# Side-chain swaps in a minibinder for a Sphingomonas Vgr related protein

Target, Vgr related protein from Sphingomonas: MNTSTSTSVGTAKGTRRKLTEGEKRLARSVYRDSINLDAVEVRRKKWAFFQPRHVAMAPSGHIHLHPDSPLWTEDFSHGGLGTRGLFIHELCHVWQTQRGVYLPLARHPFCRYSYTIKPGWRFQQYGLEQQAEIVRHAYLLREGYTVPGAPSLGLYDSILSVFR

Starting binder: NKEKRKKRRALLSFLYSLMEKFFGVRARFDPDEETTEEEDLEDIRSALLFLFPMSLFYFFVFYFPRRR

Predicted starting complex, target first:
Amino acid sequence: MNTSTSTSVGTAKGTRRKLTEGEKRLARSVYRDSINLDAVEVRRKKWAFFQPRHVAMAPSGHIHLHPDSPLWTEDFSHGGLGTRGLFIHELCHVWQTQRGVYLPLARHPFCRYSYTIKPGWRFQQYGLEQQAEIVRHAYLLREGYTVPGAPSLGLYDSILSVFR
Amino acid sequence: NKEKRKKRRALLSFLYSLMEKFFGVRARFDPDEETTEEEDLEDIRSALLFLFPMSLFYFFVFYFPRRR
Repeated sequence: MNTSTSTSVGTAKGTRRKLTEGEKRLARSVYRDSINLDAVEVRRKKWAFFQPRHVAMAPSGHIHLHPDSPLWTEDFSHGGLGTRGLFIHELCHVWQTQRGVYLPLARHPFCRYSYTIKPGWRFQQYGLEQQAEIVRHAYLLREGYTVPGAPSLGLYDSILSVFR
Repeated sequence: NKEKRKKRRALLSFLYSLMEKFFGVRARFDPDEETTEEEDLEDIRSALLFLFPMSLFYFFVFYFPRRR
């Protein structure tokens, strides 16, 4: 792992990098062994021509950011809560892809990411965006931050057993 | 000027909220981000292109009822 943001050579626009060791540790703290992290790239290029600068997308098993995105970072794990939460959200889409979901076709119009925890529901019964938000919200709660309207972290623990 | 910049940033925030609501993407938009007019306009165009092709597709789906 290269910790060398001190080398001053980052990921050039239009190119890609692998996950850092910090990013892998963060990912494992949430997803355990559910994601083949060595296969994941963070790409400093748009996935589609219409991807705006403020939107990250992960429809192909890799995280794509606009080359000029203010969200670009050489290590998401060193960022603030919003940055780390974004990374966790996008990794859920990586997980979905690695399990065989073809997100460009499986995602349909009016996909919701708002959700209500329903007792007895398993993780994969929620919509694809809801799954990513459930994991992000559980991560935020674990870090001691408030998620408006969210139930206690204990309710998330049973849902997130999918990653254990 | 400041008023025009405020209007552009508000429009962009609104477009991103539509993208989040209807297409399930997550945007991280800082309304206080230091930007030029050209950057704001480019972001607005990208957001409209995101919404416009998808909106046309869904308009035809709703106008000519089809099940998904």

All structures and effects on binding described here are computed predictions, not measurements, and may be mistaken.

## R28->Y + S46->L

This variant was far superior to the starting design by the score and became the current lead. In the binder's loop, Y28 kept arginine's backbone hydrogen bond to target H54 and its contacts with L71 and L86, losing only G82. An aromatic ring plausibly suited those leucines better than a charged group. On binder helix 2, serine had touched target P52, whereas leucine also reached target F50. Binder M54 and Y58 gained contacts with target F50 and H108, while binder V25 left V55. Either swap could have driven the gain.

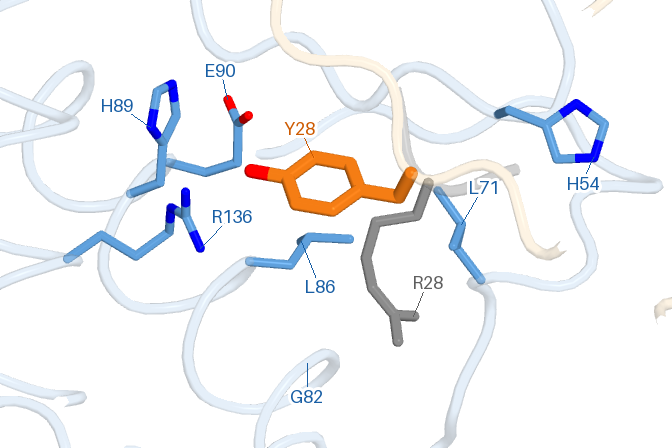
R28->Y near target H54, L71 and L86, with the old side chain gray, the new one orange and target residues blue. Each close-up shows one of several predicted models, with close polar atoms joined by dashes; only those that persist from model to model count as bonds in the text.

## M19->L + A27->L

By the score, the pair was far inferior to the current lead. On helix 1, M19 had rested against target P52, which leucine only grazed. In the loop, L27 pressed on target H54 and V55 more than alanine had, but binder E33 and Y58 lost their contacts with P70 and H108. The extra bulk may have shifted the binder.

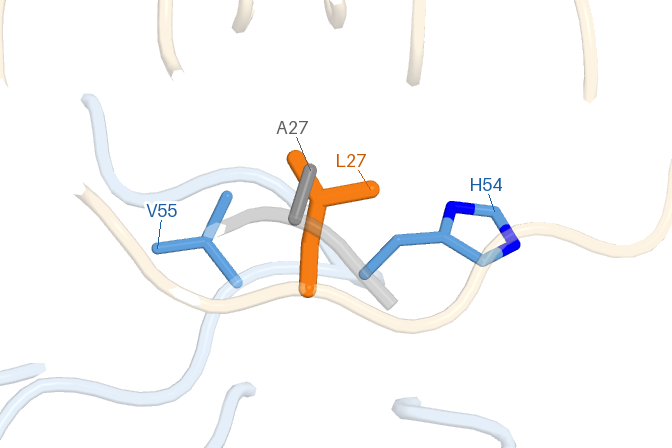
A27->L beside target H54 and V55.

## K21->E + F64->D

The score was essentially unchanged, so the current lead stayed. Binder residue 21 only brushed target C111 with either charge, glutamate also skimming R112, and residue 64 made no lasting contact. Both looked peripheral, although binder E20 lost a hydrogen bond to target Y113.

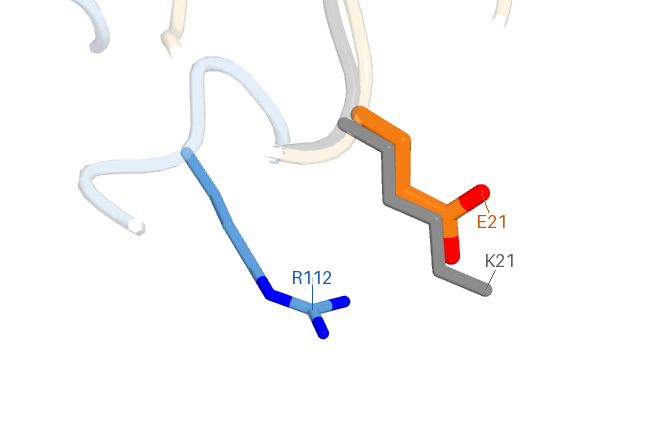
K21->E near target R112.

## D43->H + F64->Y

The result was far inferior by the score, and the binder could no longer be placed reliably. D43, on helix 2, had formed a salt bridge with target R53, which a mostly neutral histidine would not replace. Since binder position 64 had lain outside the interface and tolerated aspartate, the lost bridge was the likelier cause.

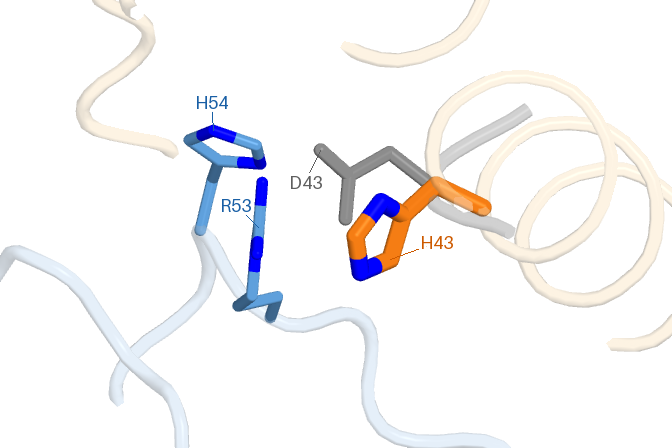
D43->H with target R53 and H54.

## Y28->F + F50->L

These swaps proved inferior by the score. Binder F28 kept tyrosine's contacts and added target H89. Binder L50 still met target F50 and also touched P52, but binder M54 and Y58 came away from the target. Losing either the tyrosine hydroxyl or the ring-to-ring contact between the two F50 residues might have been responsible.

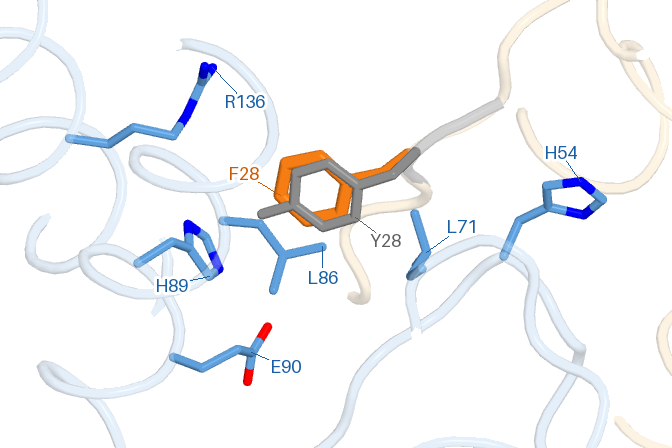
Y28->F among target H54, L71, L86 and H89.

## R26->G + Y28->K

This variant came out far inferior by the score, with no dependable binding arrangement. It removed binder R26's salt bridge to target E133 and replaced the ring lying against target L71 and L86 with a charged chain. Glycine may also have loosened the loop.

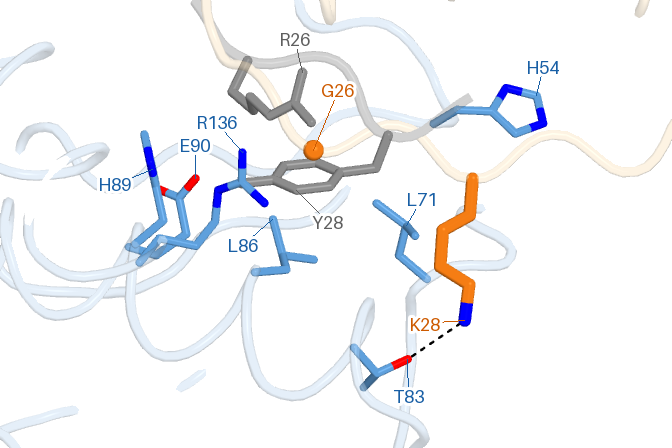
R26->G + Y28->K near target H54, L71, L86 and R136.

## E39->Q + F57->Y

The score rated this variant superior, and it became the current lead with both swaps. Their own contacts on helix 2 did not explain the gain: residue 39 skimmed target R53 before and after, and neither ring at 57 held a steady contact. In the binder's loop, however, G24 gained a backbone hydrogen bond to target R107, and V25 returned to V55. Binder R9 also came near the like-charged R53.

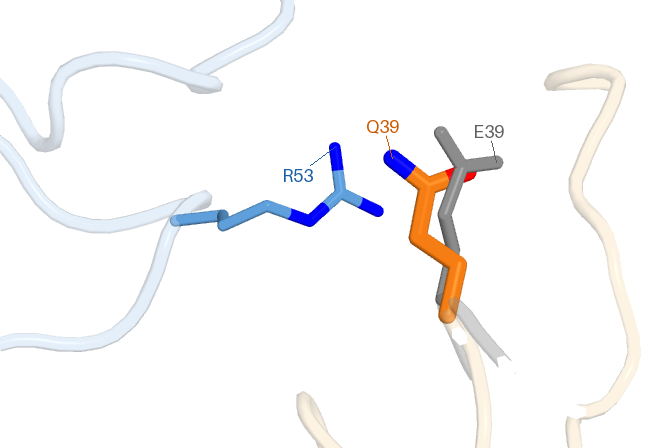
E39->Q near target R53.

## S13->P + Y57->F

Together these were inferior to the current lead by the score. Neither binder position engaged the target consistently, though binder V25 lost its contact with V55. Proline could have disturbed helix 1, as it lacks a backbone NH, or the hydroxyl at 57 may have mattered.

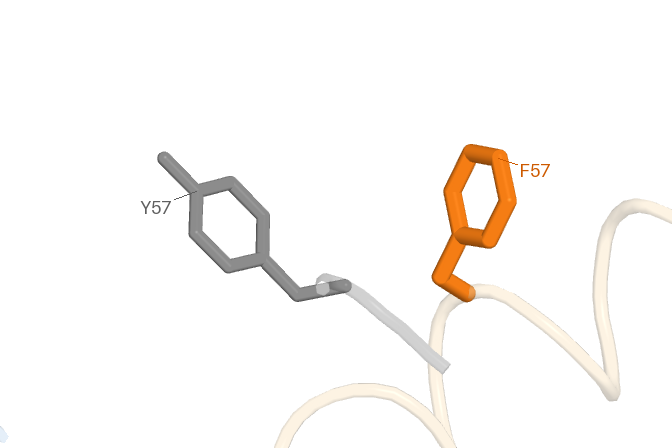
Y57->F, with the old binder laid onto the new pose and no target residue near enough to draw.

## R26->I + Y58->I

This pair was about level by the score and was not kept. Binder R26 had bridged to target E133 while lying close to the positive R136. Isoleucine gave up both the attraction and the repulsion, and sat against Y113 and E133. On helix 2, I58 reached target P109 and F110, where tyrosine had no stable contact in the current lead. The salt bridge thus seemed replaceable, at least alongside I58.

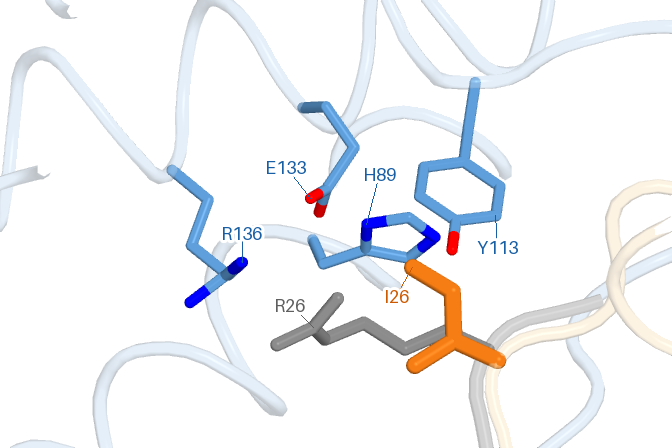
R26->I among target H89, Y113, E133 and R136.

## Q39->W + F62->I

By the score, this variant was inferior. Binder W39 merely brushed target R53, as glutamine had, and I62 came only lightly against H108 and P109, where phenylalanine had made no regular contact. Binder E33 and Y58 gained contacts with target H54 and F110, so the interface offered no clear reason for the decline.

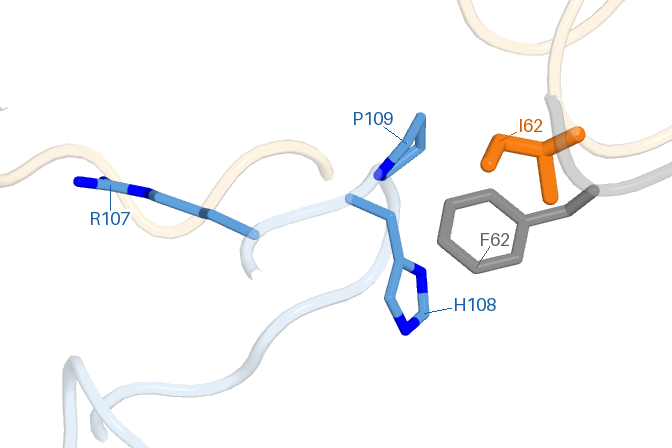
F62->I near target R107, H108 and P109.

## K21->R + Y28->W

The swaps made little difference to the score, and the current lead stood. Binder R21 remained at the rim, near target F110 and C111. W28 preserved the backbone bond to target H54 and the contacts with L71 and L86, and extended to H89 and R136. The site apparently had room for a larger ring, with no evident benefit.

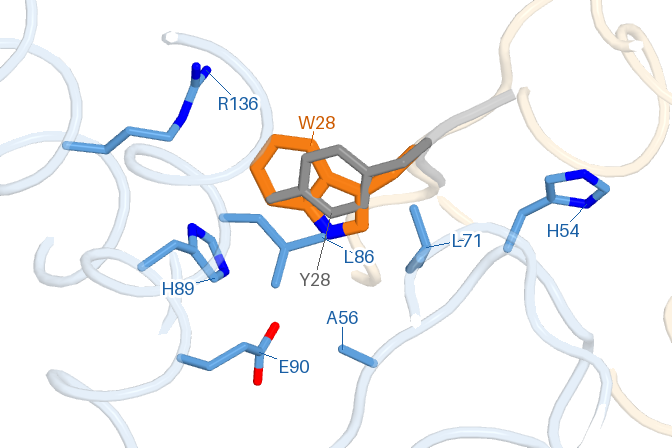
Y28->W among target H54, L71, L86, H89 and R136.

## Y16->Q + F22->M

Replacing these two helix 1 rings gave a variant far inferior by the score. Binder Q16 still touched and hydrogen-bonded to target H54 but lost tyrosine's contact with P52. M22 retained the backbone bond to target F110 without phenylalanine's packing against it. Because the hydrogen bonds survived, the lost ring contacts probably accounted for the drop.

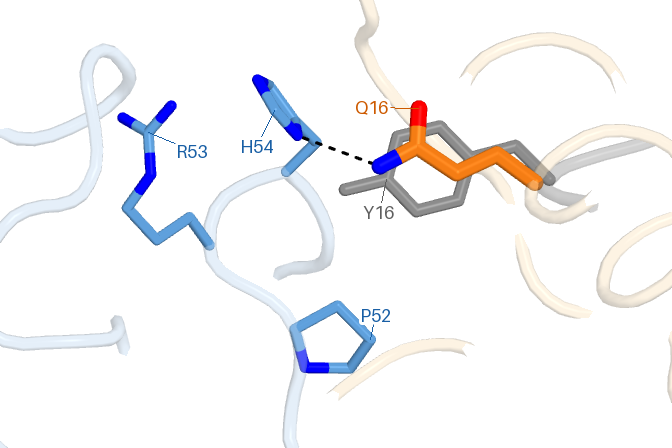
Y16->Q beside target P52, R53 and H54.

## R26->S + E33->I

The outcome was far inferior by the score, and the modelled complex became uncertain. Binder E33 had formed a salt bridge with target R53, hydrogen-bonded to H54 and touched P70. Isoleucine could supply neither polar interaction. R26's bridge to target E133 had proved dispensable once, which cast suspicion on I33, but serine might also have been too small at 26.

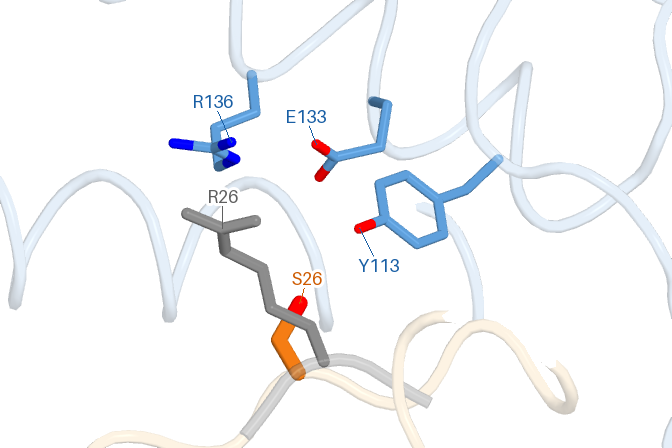
R26->S near target Y113, E133 and R136.

## F29->P + L46->N

This combination was inferior by the score. Binder residue 29 still touched target H54, and residue 46 still touched P52, so the contacts explained little. Proline may have constrained the loop next to Y28, and polar asparagine may have suited the nonpolar P52 less well than leucine.

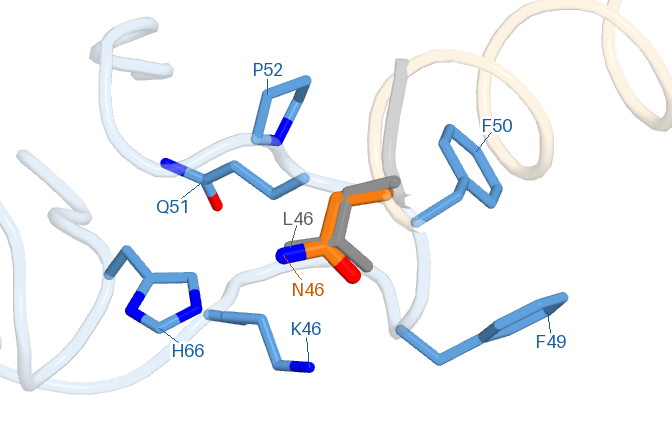
L46->N near target F49, F50, Q51 and P52.

## G24->K + Y28->S

The score placed this variant far inferior to the current lead. Binder K24 kept the backbone bond to target R107 and added contacts with C111, R112, Y113 and E129. Meanwhile, binder F22 lost both its bond and its packing with F110, and V25 left V55. S28 still bonded to target H54 and touched L71, but fell short of L86. Lysine may have displaced the loop, while serine probably left the leucine patch underfilled.

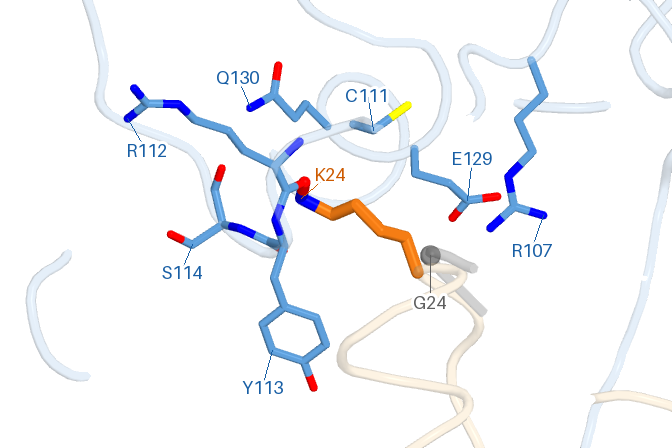
G24->K among target R107, C111, R112, Y113 and E129.

## E20->N + F22->H

The variant was inferior by the score. Binder N20 lay more fully against target Y113 than glutamate had. H22 still contacted target F110, but the backbone hydrogen bond between them disappeared. As with methionine earlier, replacing F22 preserved only part of its interaction, a possible reason for the loss.

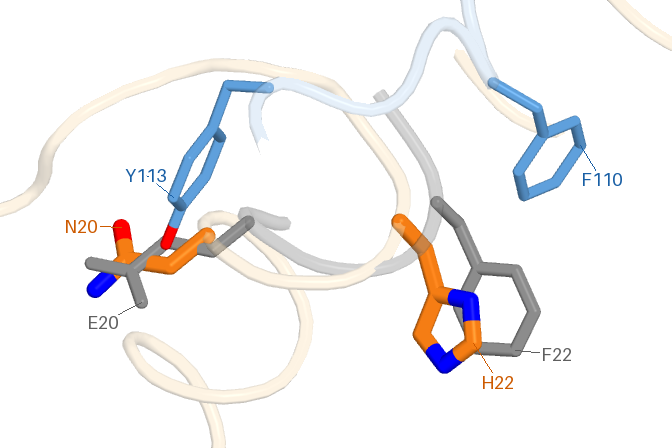
E20->N + F22->H with target F110 and Y113.

## L12->K + Y16->K

With two more lysines on helix 1, the binder was far inferior by the score. L12 had lightly touched target H54, whereas K12 brought positive charge close to R53. K16 lost tyrosine's hold on both P52 and H54, and binder F22 lost its backbone bond to F110. Charge repulsion and the missing ring could both have contributed.

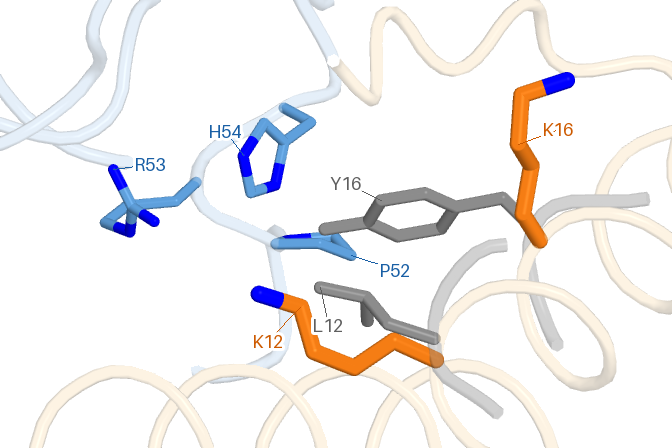
L12->K + Y16->K near target P52, R53 and H54.

## V25->M + P53->F

This variant was superior by the score, and both swaps passed into the current lead. In the binder's loop, methionine kept valine's contact with target V55 and reached on to M57, while neighbouring A27 settled against H54. Binder P53 had made no sustained contact, but F53 lay against target F49 and F50. Both swaps added nonpolar contact, and removing proline may also have steadied helix 2.

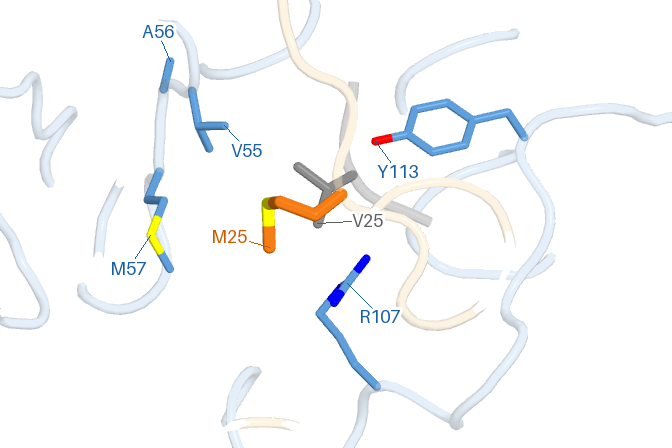
V25->M near target V55, M57, R107 and Y113.

## M19->Q + M25->V

By the score, this variant roughly tied with the current lead, which was retained. Binder Q19 only skimmed target P52, where methionine had sat closely, and V25 kept V55 but lost M57. Neither methionine seemed essential. That hinted that binder F53 had supplied much of the preceding gain, though it was never tested alone.

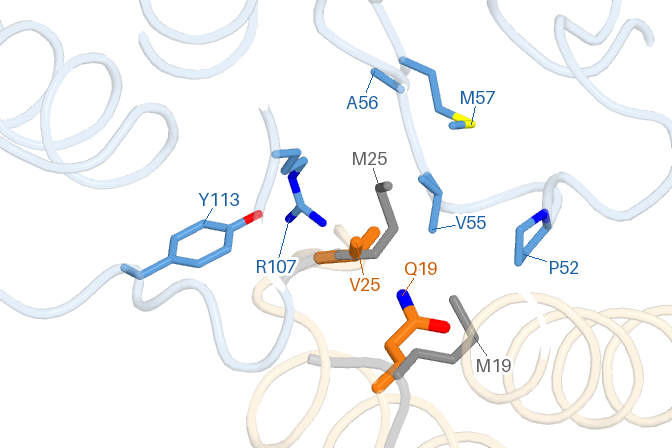
M19->Q + M25->V near target P52, V55 and M57.

## The resulting design

The best design carried V25->M + R28->Y + E39->Q + S46->L + P53->F + F57->Y. It was far superior to the start by the score, and its interface was predicted with confidence. In this complex, binder Y57 hydrogen-bonded to the backbone of target P104, a possible role for its hydroxyl.

Final binder: NKEKRKKRRALLSFLYSLMEKFFGMRAYFDPDEETTEEQDLEDIRLALLFLFFMSLYYFFVFYFPRRR

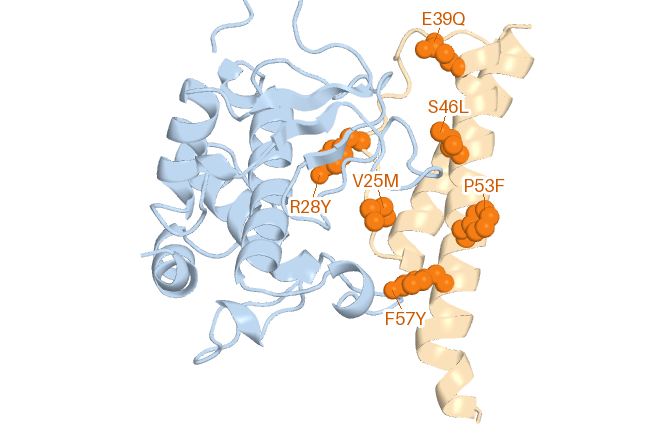
The whole final complex, with the target pale blue, the binder pale orange and side chains that differ from the start as orange spheres.

## What the target wants from a binder

Since swaps came in pairs, preferences at single positions remain inferences. The predictions favored aromatic and other nonpolar side chains against the target's exposed hydrophobic residues. On binder helix 1, that meant Y16 against target P52 and H54, and F22 against F110. In the loop, it meant tyrosine or tryptophan at 28, lying on target L71 and L86 with its backbone bonded to H54. On helix 2, binder L46, F50 and F53 together covered target F49, F50 and P52.

The predictions also favored acidic residues at binder 33 and 43, both paired with target R53, and keeping G24 and A27 small. Binder positions 21, 25 and 64 allowed some variety, and 26 accepted arginine or, alongside I58, isoleucine.

The modelled results argued against lysines near target R53, lysine or serine at binder 28, glycine or serine at 26, and new prolines at 13 or 29. Added contacts did not help when they came at the expense of existing ones on target F110, P52 or L86.